User: This minibinder covers a surface of Thoracicalcarea dihydrofolate reductase where helix and loop residues form a hydrophobic patch, accompanied by lysines and arginines.

Target: MRKMNIVAAMASNRGIGCNGDLPWRLKKEFKHFTSLIRRLDDPSKKNAVILGRKTWESVPATSRPIKGKINVIVTSQADYTASGEDVYVAHSLEEAMTLLSSPPLSDTVETVWNLGGSYIYKEAIDKKLVDKMYLTRIRKEFDADVFFPLYSDDDFEPASDPDVPSEVQEENGVEWTYHVLKMK

Starting binder: SPYTLEELREILEDLARDTPDPLFDRLMDEALAAAEAGDKAGYRAAMDGLMAEFSDYWPILSQIRPSLDQ

Structure prediction before any mutation:
Amino acid sequence: MRKMNIVAAMASNRGIGCNGDLPWRLKKEFKHFTSLIRRLDDPSKKNAVILGRKTWESVPATSRPIKGKINVIVTSQADYTASGEDVYVAHSLEEAMTLLSSPPLSDTVETVWNLGGSYIYKEAIDKKLVDKMYLTRIRKEFDADVFFPLYSDDDFEPASDPDVPSEVQEENGVEWTYHVLKMK
Amino acid sequence: SPYTLEELREILEDLARDTPDPLFDRLMDEALAAAEAGDKAGYRAAMDGLMAEFSDYWPILSQIRPSLDQ
Repeated sequence: MRKMNIVAAMASNRGIGCNGDLPWRLKKEFKHFTSLIRRLDDPSKKNAVILGRKTWESVPATSRPIKGKINVIVTSQADYTASGEDVYVAHSLEEAMTLLSSPPLSDTVETVWNLGGSYIYKEAIDKKLVDKMYLTRIRKEFDADVFFPLYSDDDFEPASDPDVPSEVQEENGVEWTYHVLKMK
Repeated sequence: SPYTLEELREILEDLARDTPDPLFDRLMDEALAAAEAGDKAGYRAAMDGLMAEFSDYWPILSQIRPSLDQ
């Protein structure tokens, strides 16, 4: 069974969303996010994105499906449909990972990115389906109603990635740091 | 508006450097020309085109799309 990477940005209170949107506007952070999920070592392949149903529906309709990616929507709703080439519906995270680990997708998908939300992050961590977490820690509190799940620091070790800067980032008076964590 | 014309240009030109596609360039030019002219409908249409055709940029594009809505 292949593993996935998590990519997430969170406020100092671990907030990741508020009223169906991000609490901040940090264009350098958004560009970093996009560059990670675009990154391919093999140009004949595609990356896949896993999204919970609510996160999928929060992507603007004009931007669904996310082009250039295999899109896997995870939902417990048995009759949920989403259409399009390279769009799949899975009814559990295990089903999504089984799909991505089987032909033809096992041959065509390079990296699997978990884009959340909170429940899909938590399930991946709890079930040990994570290879790495790419976390942005924003040094400011924002009002939030959705949060990144608690996890044990002992389950992860620091890692490095040449495409992830180690220095403090800044935009419009807001500072953040990037962290790469490998699941033990 | 949360972004000035100069900020919009910088963001879109930075994305264009990573996106060697004449369609991106054309839609970017339309968006910037509309923004300069205060043409809210033209700006929105060009930005919707970028969001449809280059949709993995949606986090950046959705943040700058409302720039003329105020």

How do they fit together?

Advisor: Binder Trp58, Pro59 and Ile60 cover target Phe30 and Phe33, with Trp58 also reaching target Val59, Pro60, Ser63 and Ile66. Binder carboxylates pair with target Lys31, Arg38, Lys67 and Lys69. All structures and binding effects here are computed, not measured, and reflect a prediction model's assessment of the interface. Each trial is compared with the template, the best design so far.

User: What does Y3I+M51Q do?

Advisor: It ranks worse. Binder Met51 rests against target Pro60 and makes a backbone hydrogen bond to Ser63, whereas glutamine only grazes Thr62 and Ser63. Binder position 3 makes no lasting contact, so losing methionine is the likelier cause.

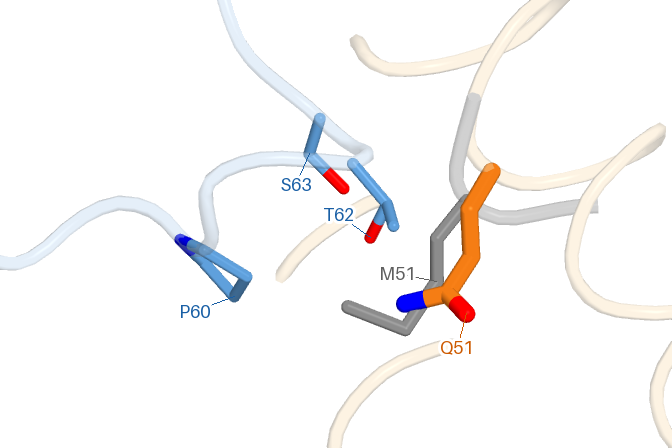
M51Q beside target Pro60, Thr62 and Ser63, with the old side chain gray, the new one orange and target residues blue. Dashes in these pictures mark polar contacts in a single prediction; the text counts only contacts that most of the models share.

User: And M51T alone?

Advisor: It ranks far worse, and the binder cannot be placed reliably. Short, branched threonine probably cannot replace methionine's flexible hydrophobic reach from helix 3 to target Pro60.

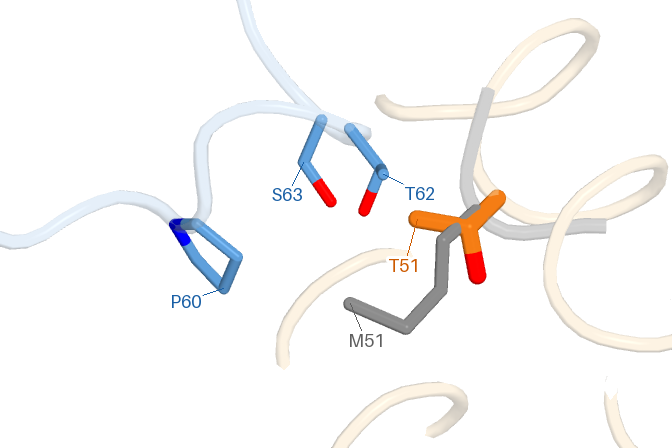
M51T near target Pro60, Thr62 and Ser63.

User: How about I11V+P59L?

Advisor: The ranking hardly moves. Binder Val11 keeps isoleucine's contact with target Lys27. In helix 4, binder Leu59 still meets target Phe30 and Phe33 and adds Leu22, without evident benefit. The template stays.

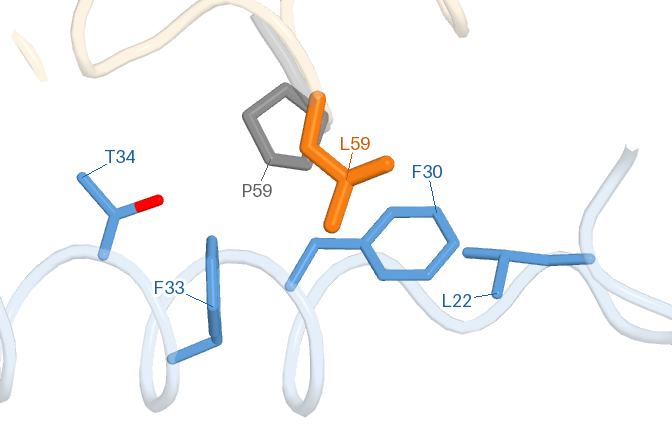
P59L among target Leu22, Phe30, Phe33 and Thr34.

User: What comes of A52S+S62T?

Advisor: It ranks about level and is not kept. Binder residue 52 still only brushes target Thr62 and Lys67, while binder Thr62 sits more firmly against target Pro60 than serine does.

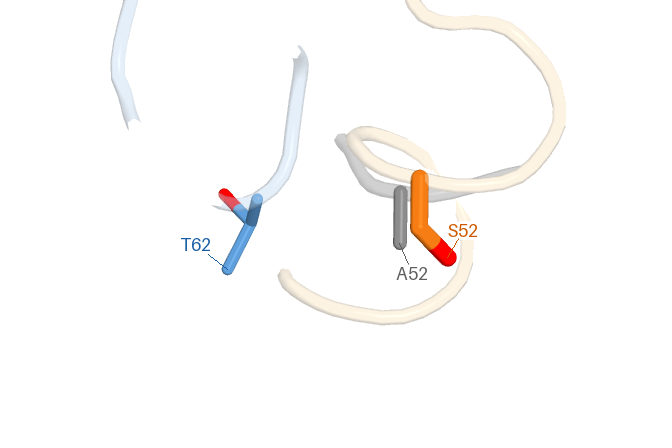
A52S beside target Thr62.

User: And P66S?

Advisor: Predicted binding is essentially unchanged, so proline stays. Neither residue at this helix 4 position holds a target contact, though binder Ile60 loses touch with target Lys31.

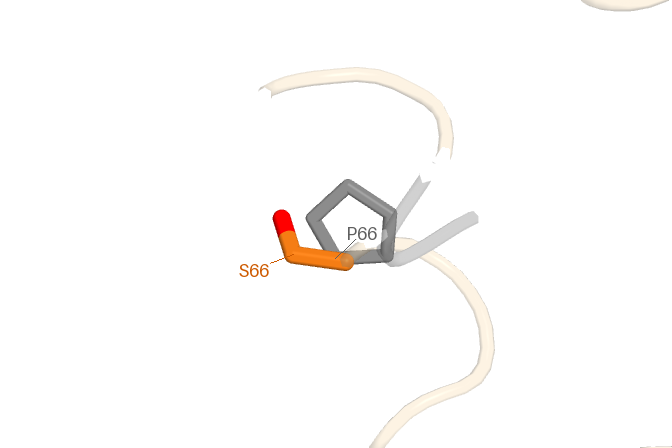
P66S, with no target residue close enough to draw.

User: What happens with I60W?

Advisor: It is predicted to diminish binding sharply. Binder Ile60 fits against target Phe30 and Lys31, and with tryptophan no dependable complex emerges. The indole may be too bulky for that space.

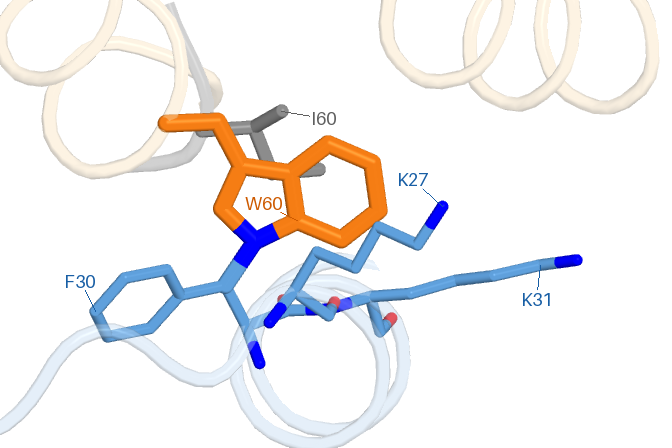
I60W near target Lys27, Phe30 and Lys31.

User: What about A52D+D56W?

Advisor: This ranks far worse, leaving the binder's placement uncertain. Binder Asp56, in a loop, forms salt bridges with target Arg38 and Lys69, which tryptophan cannot do. That loss is a plausible cause, although A52D may contribute.

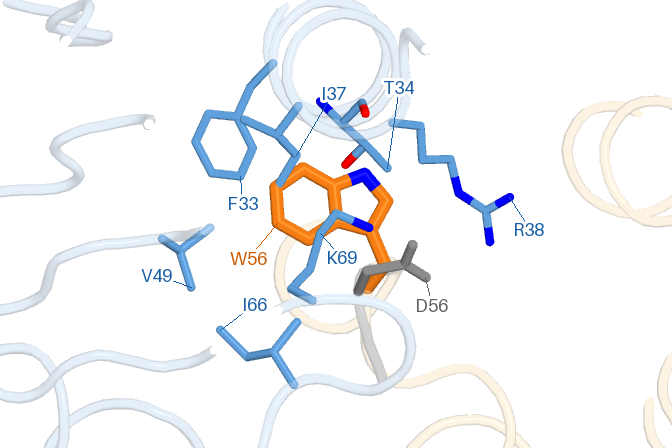
D56W laid onto the earlier pose, with target Phe33, Thr34, Ile37, Arg38, Val49, Ile66 and Lys69.

User: How does Y3F+M51F+D56A+P59S fare?

Advisor: It ranks far worse, with no trustworthy arrangement. Alanine removes the charge of binder Asp56, and a rigid ring replaces binder Met51 beside target Pro60. Either could hurt, but the four mutations cannot be judged separately here.

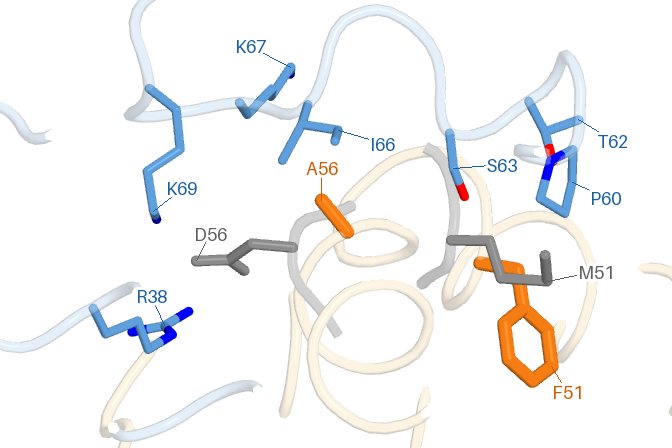
D56A and M51F laid onto the earlier pose, with target Arg38, Pro60, Thr62, Ser63, Ile66, Lys67 and Lys69.

User: And S1R+M28K+A52S+S62D?

Advisor: This is predicted to boost binding, and all four mutations enter the template. Binder Asp62 settles against target Pro60, which serine only skims, and binder Arg65 gains a hydrogen bond to target Thr62. Binder positions 1 and 28 have no stable target contact, and 52 remains marginal. A closer fit of helix 4 may explain the gain, but no mutation is isolated.

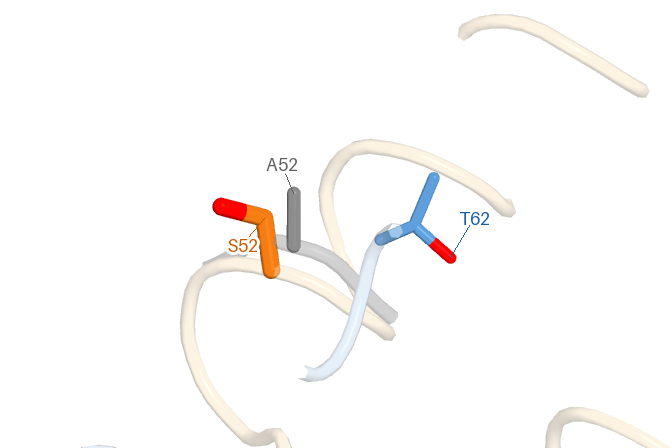
A52S next to target Thr62.

User: What does D48T+S52L+F54E+D56L do?

Advisor: It ranks far worse, and the complex becomes uncertain. In the template, binder Asp48 touches target Thr62, Ser52 and Phe54 are peripheral, and binder Asp56 engages target Thr34 as well as its two basic partners. Leucine cannot keep those salt bridges, a likely cost among several changes.

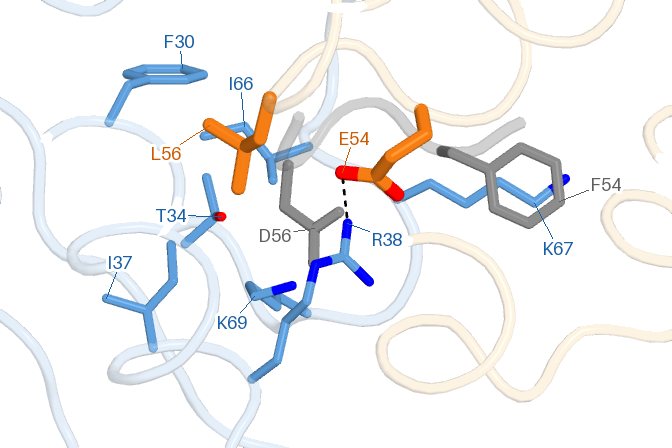
D56L and F54E with target Phe30, Thr34, Ile37, Arg38, Ile66, Lys67 and Lys69.

User: And D56H+D62M?

Advisor: The pair is predicted to diminish binding greatly, and yields no reliable placement. The binder loses carboxylates both at target Arg38 and Lys69 and beside target Pro60. Every replacement of binder Asp56 so far fares badly, suggesting its charge matters, though each comes with other mutations.

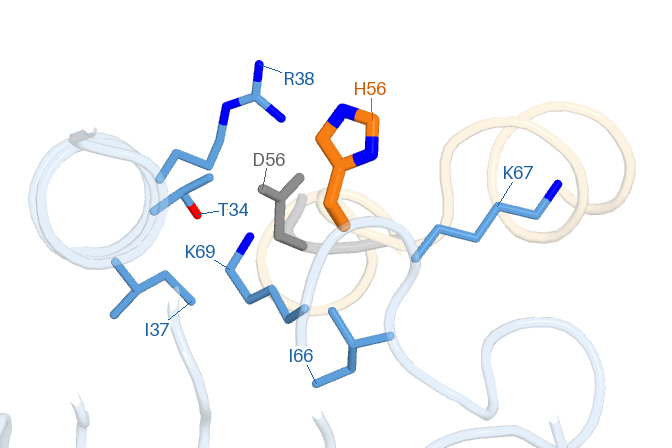
D56H with target Thr34, Ile37, Arg38, Ile66, Lys67 and Lys69.

User: What about P59S by itself?

Advisor: It ranks better and joins the template. Binder Ser59 keeps proline's contact with target Phe30 but not Phe33, while binder Trp58 gains target Phe30 and leaves Ser63. A small, less constrained neighbor may let the indole settle onto the aromatic patch. Its earlier appearance in a poorly ranked combination shows how grouped mutations can hide a useful one.

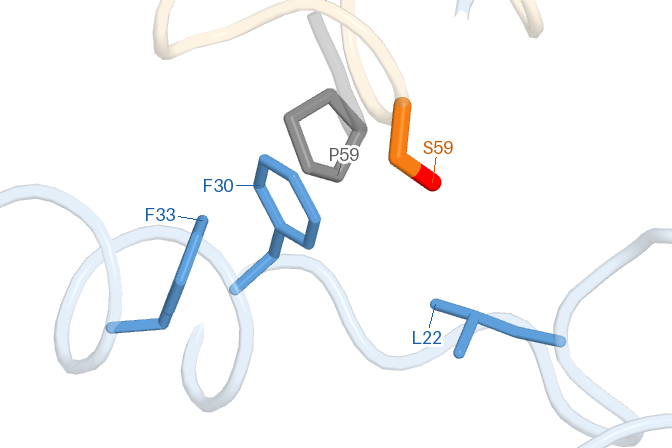
P59S near target Leu22, Phe30 and Phe33.

User: How does P66S do on this template?

Advisor: It again ranks about the same and is left out. Neither proline nor serine engages the target consistently.

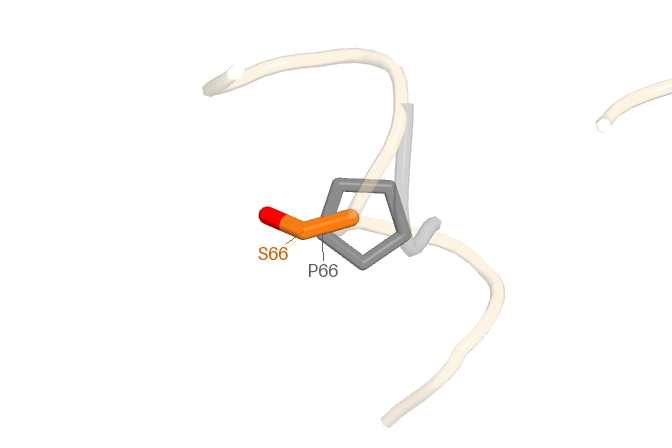
P66S, with no target residue within drawing range.

User: And L8I?

Advisor: It ranks far worse. Neither side chain at this helix 1 position has a persistent target contact, yet hydrogen bonds vanish from binder Tyr57 to target Arg38 and from binder Arg65 to target Thr62. Binder Trp58 also regains target Ser63. Isoleucine's different branching might disturb the binder's own packing, but direct contacts do not explain the result.

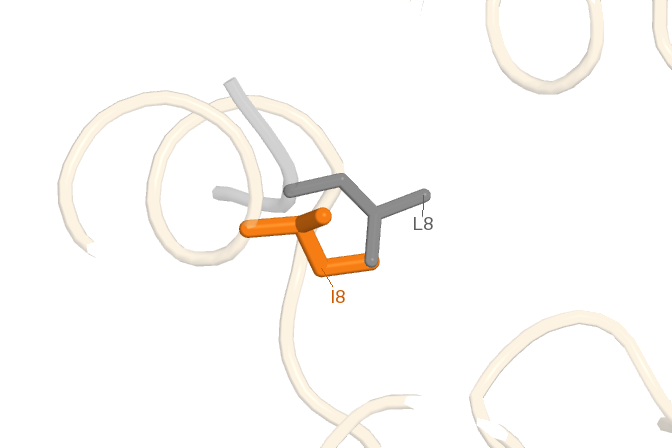
L8I, with no target residue near enough to show.

User: What follows from S59L+D62M?

Advisor: It is predicted to diminish binding. Binder Leu59 touches target Phe33 as well as Phe30, Met62 stays against target Pro60, and binder Gln63 gains a hydrogen bond to target Arg25. However, binder Trp58, Ile60 and Arg65 lose target Phe30, Lys27 and Thr62, respectively. Leucine may crowd the tryptophan, or the lost aspartate may matter.

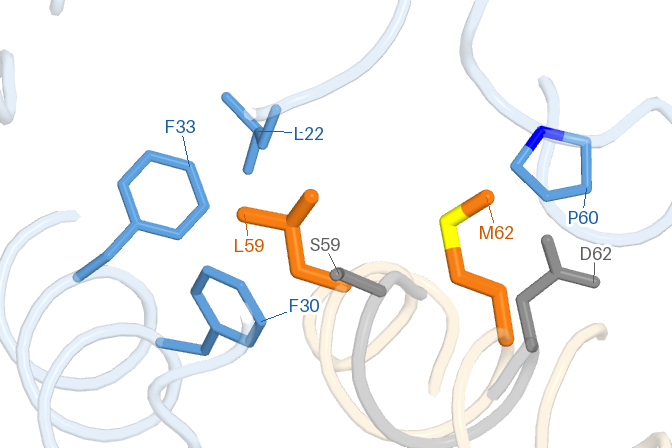
S59L and D62M with target Leu22, Phe30, Phe33 and Pro60.

User: And Q63D+P66S?

Advisor: It ranks better, and both mutations are kept. Binder Gln63 already lies against target Arg25, and aspartate preserves that contact while adding a salt bridge. Binder Ser55 loses its hydrogen bond to the backbone of target Pro65. Since P66S makes no regular contact and is neutral alone, the new charge pair probably supplies the gain.

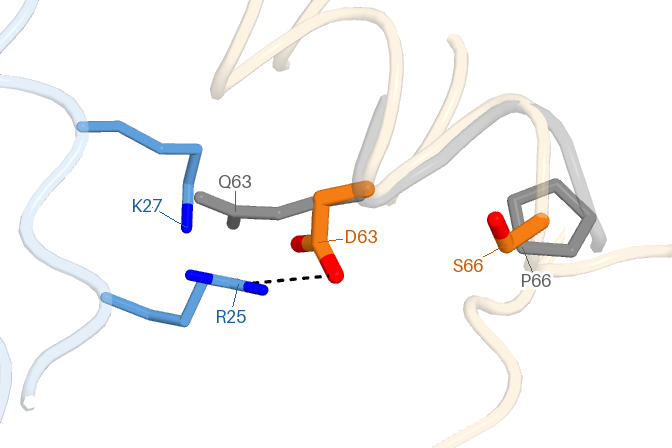
Q63D and P66S with target Arg25 and Lys27.

User: Which design is best overall?

Advisor: The one carrying S1R+M28K+A52S+P59S+S62D+Q63D+P66S. It ranks far better than the start, and its interface is predicted with confidence.

Final binder: RPYTLEELREILEDLARDTPDPLFDRLKDEALAAAEAGDKAGYRAAMDGLMSEFSDYWSILDDIRSSLDQ

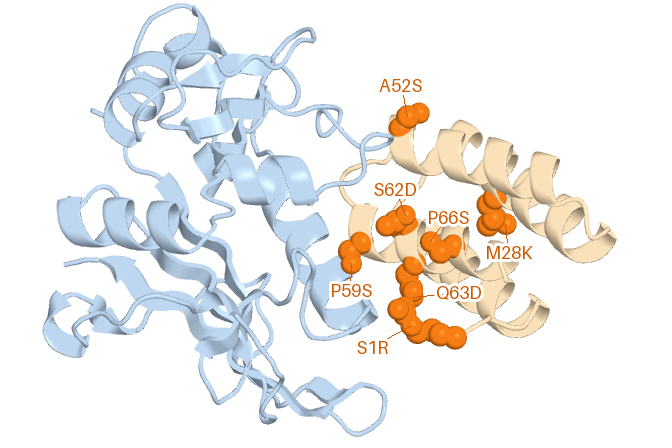
The whole final complex, with the target pale blue, the binder pale orange and side chains that differ from the start as orange spheres.

User: So what does this target want from a binder?

Advisor: The predictions favor a hydrophobic center with acidic residues around it. Binder Trp58 spans target Phe30, Phe33, Val59, Pro60 and Ile66, supported on the binder by flexible Met51, moderately sized Ile60 and a small serine at 59.

They also favor carboxylates facing the target's basic residues: binder Asp56 for Arg38 and Lys69, and binder Asp63 for Arg25. Binder Asp14 and Asp18 pair with target Lys31, and binder Glu53 with Lys67, although these, like Trp58, are never varied. The best design also places binder Asp62 against target Pro60 and binder Arg65 at target Thr62.

The predictions argue against replacing binder Met51, removing the charge at 56, putting tryptophan at 60, or swapping Leu8 for isoleucine, however conservative that looks.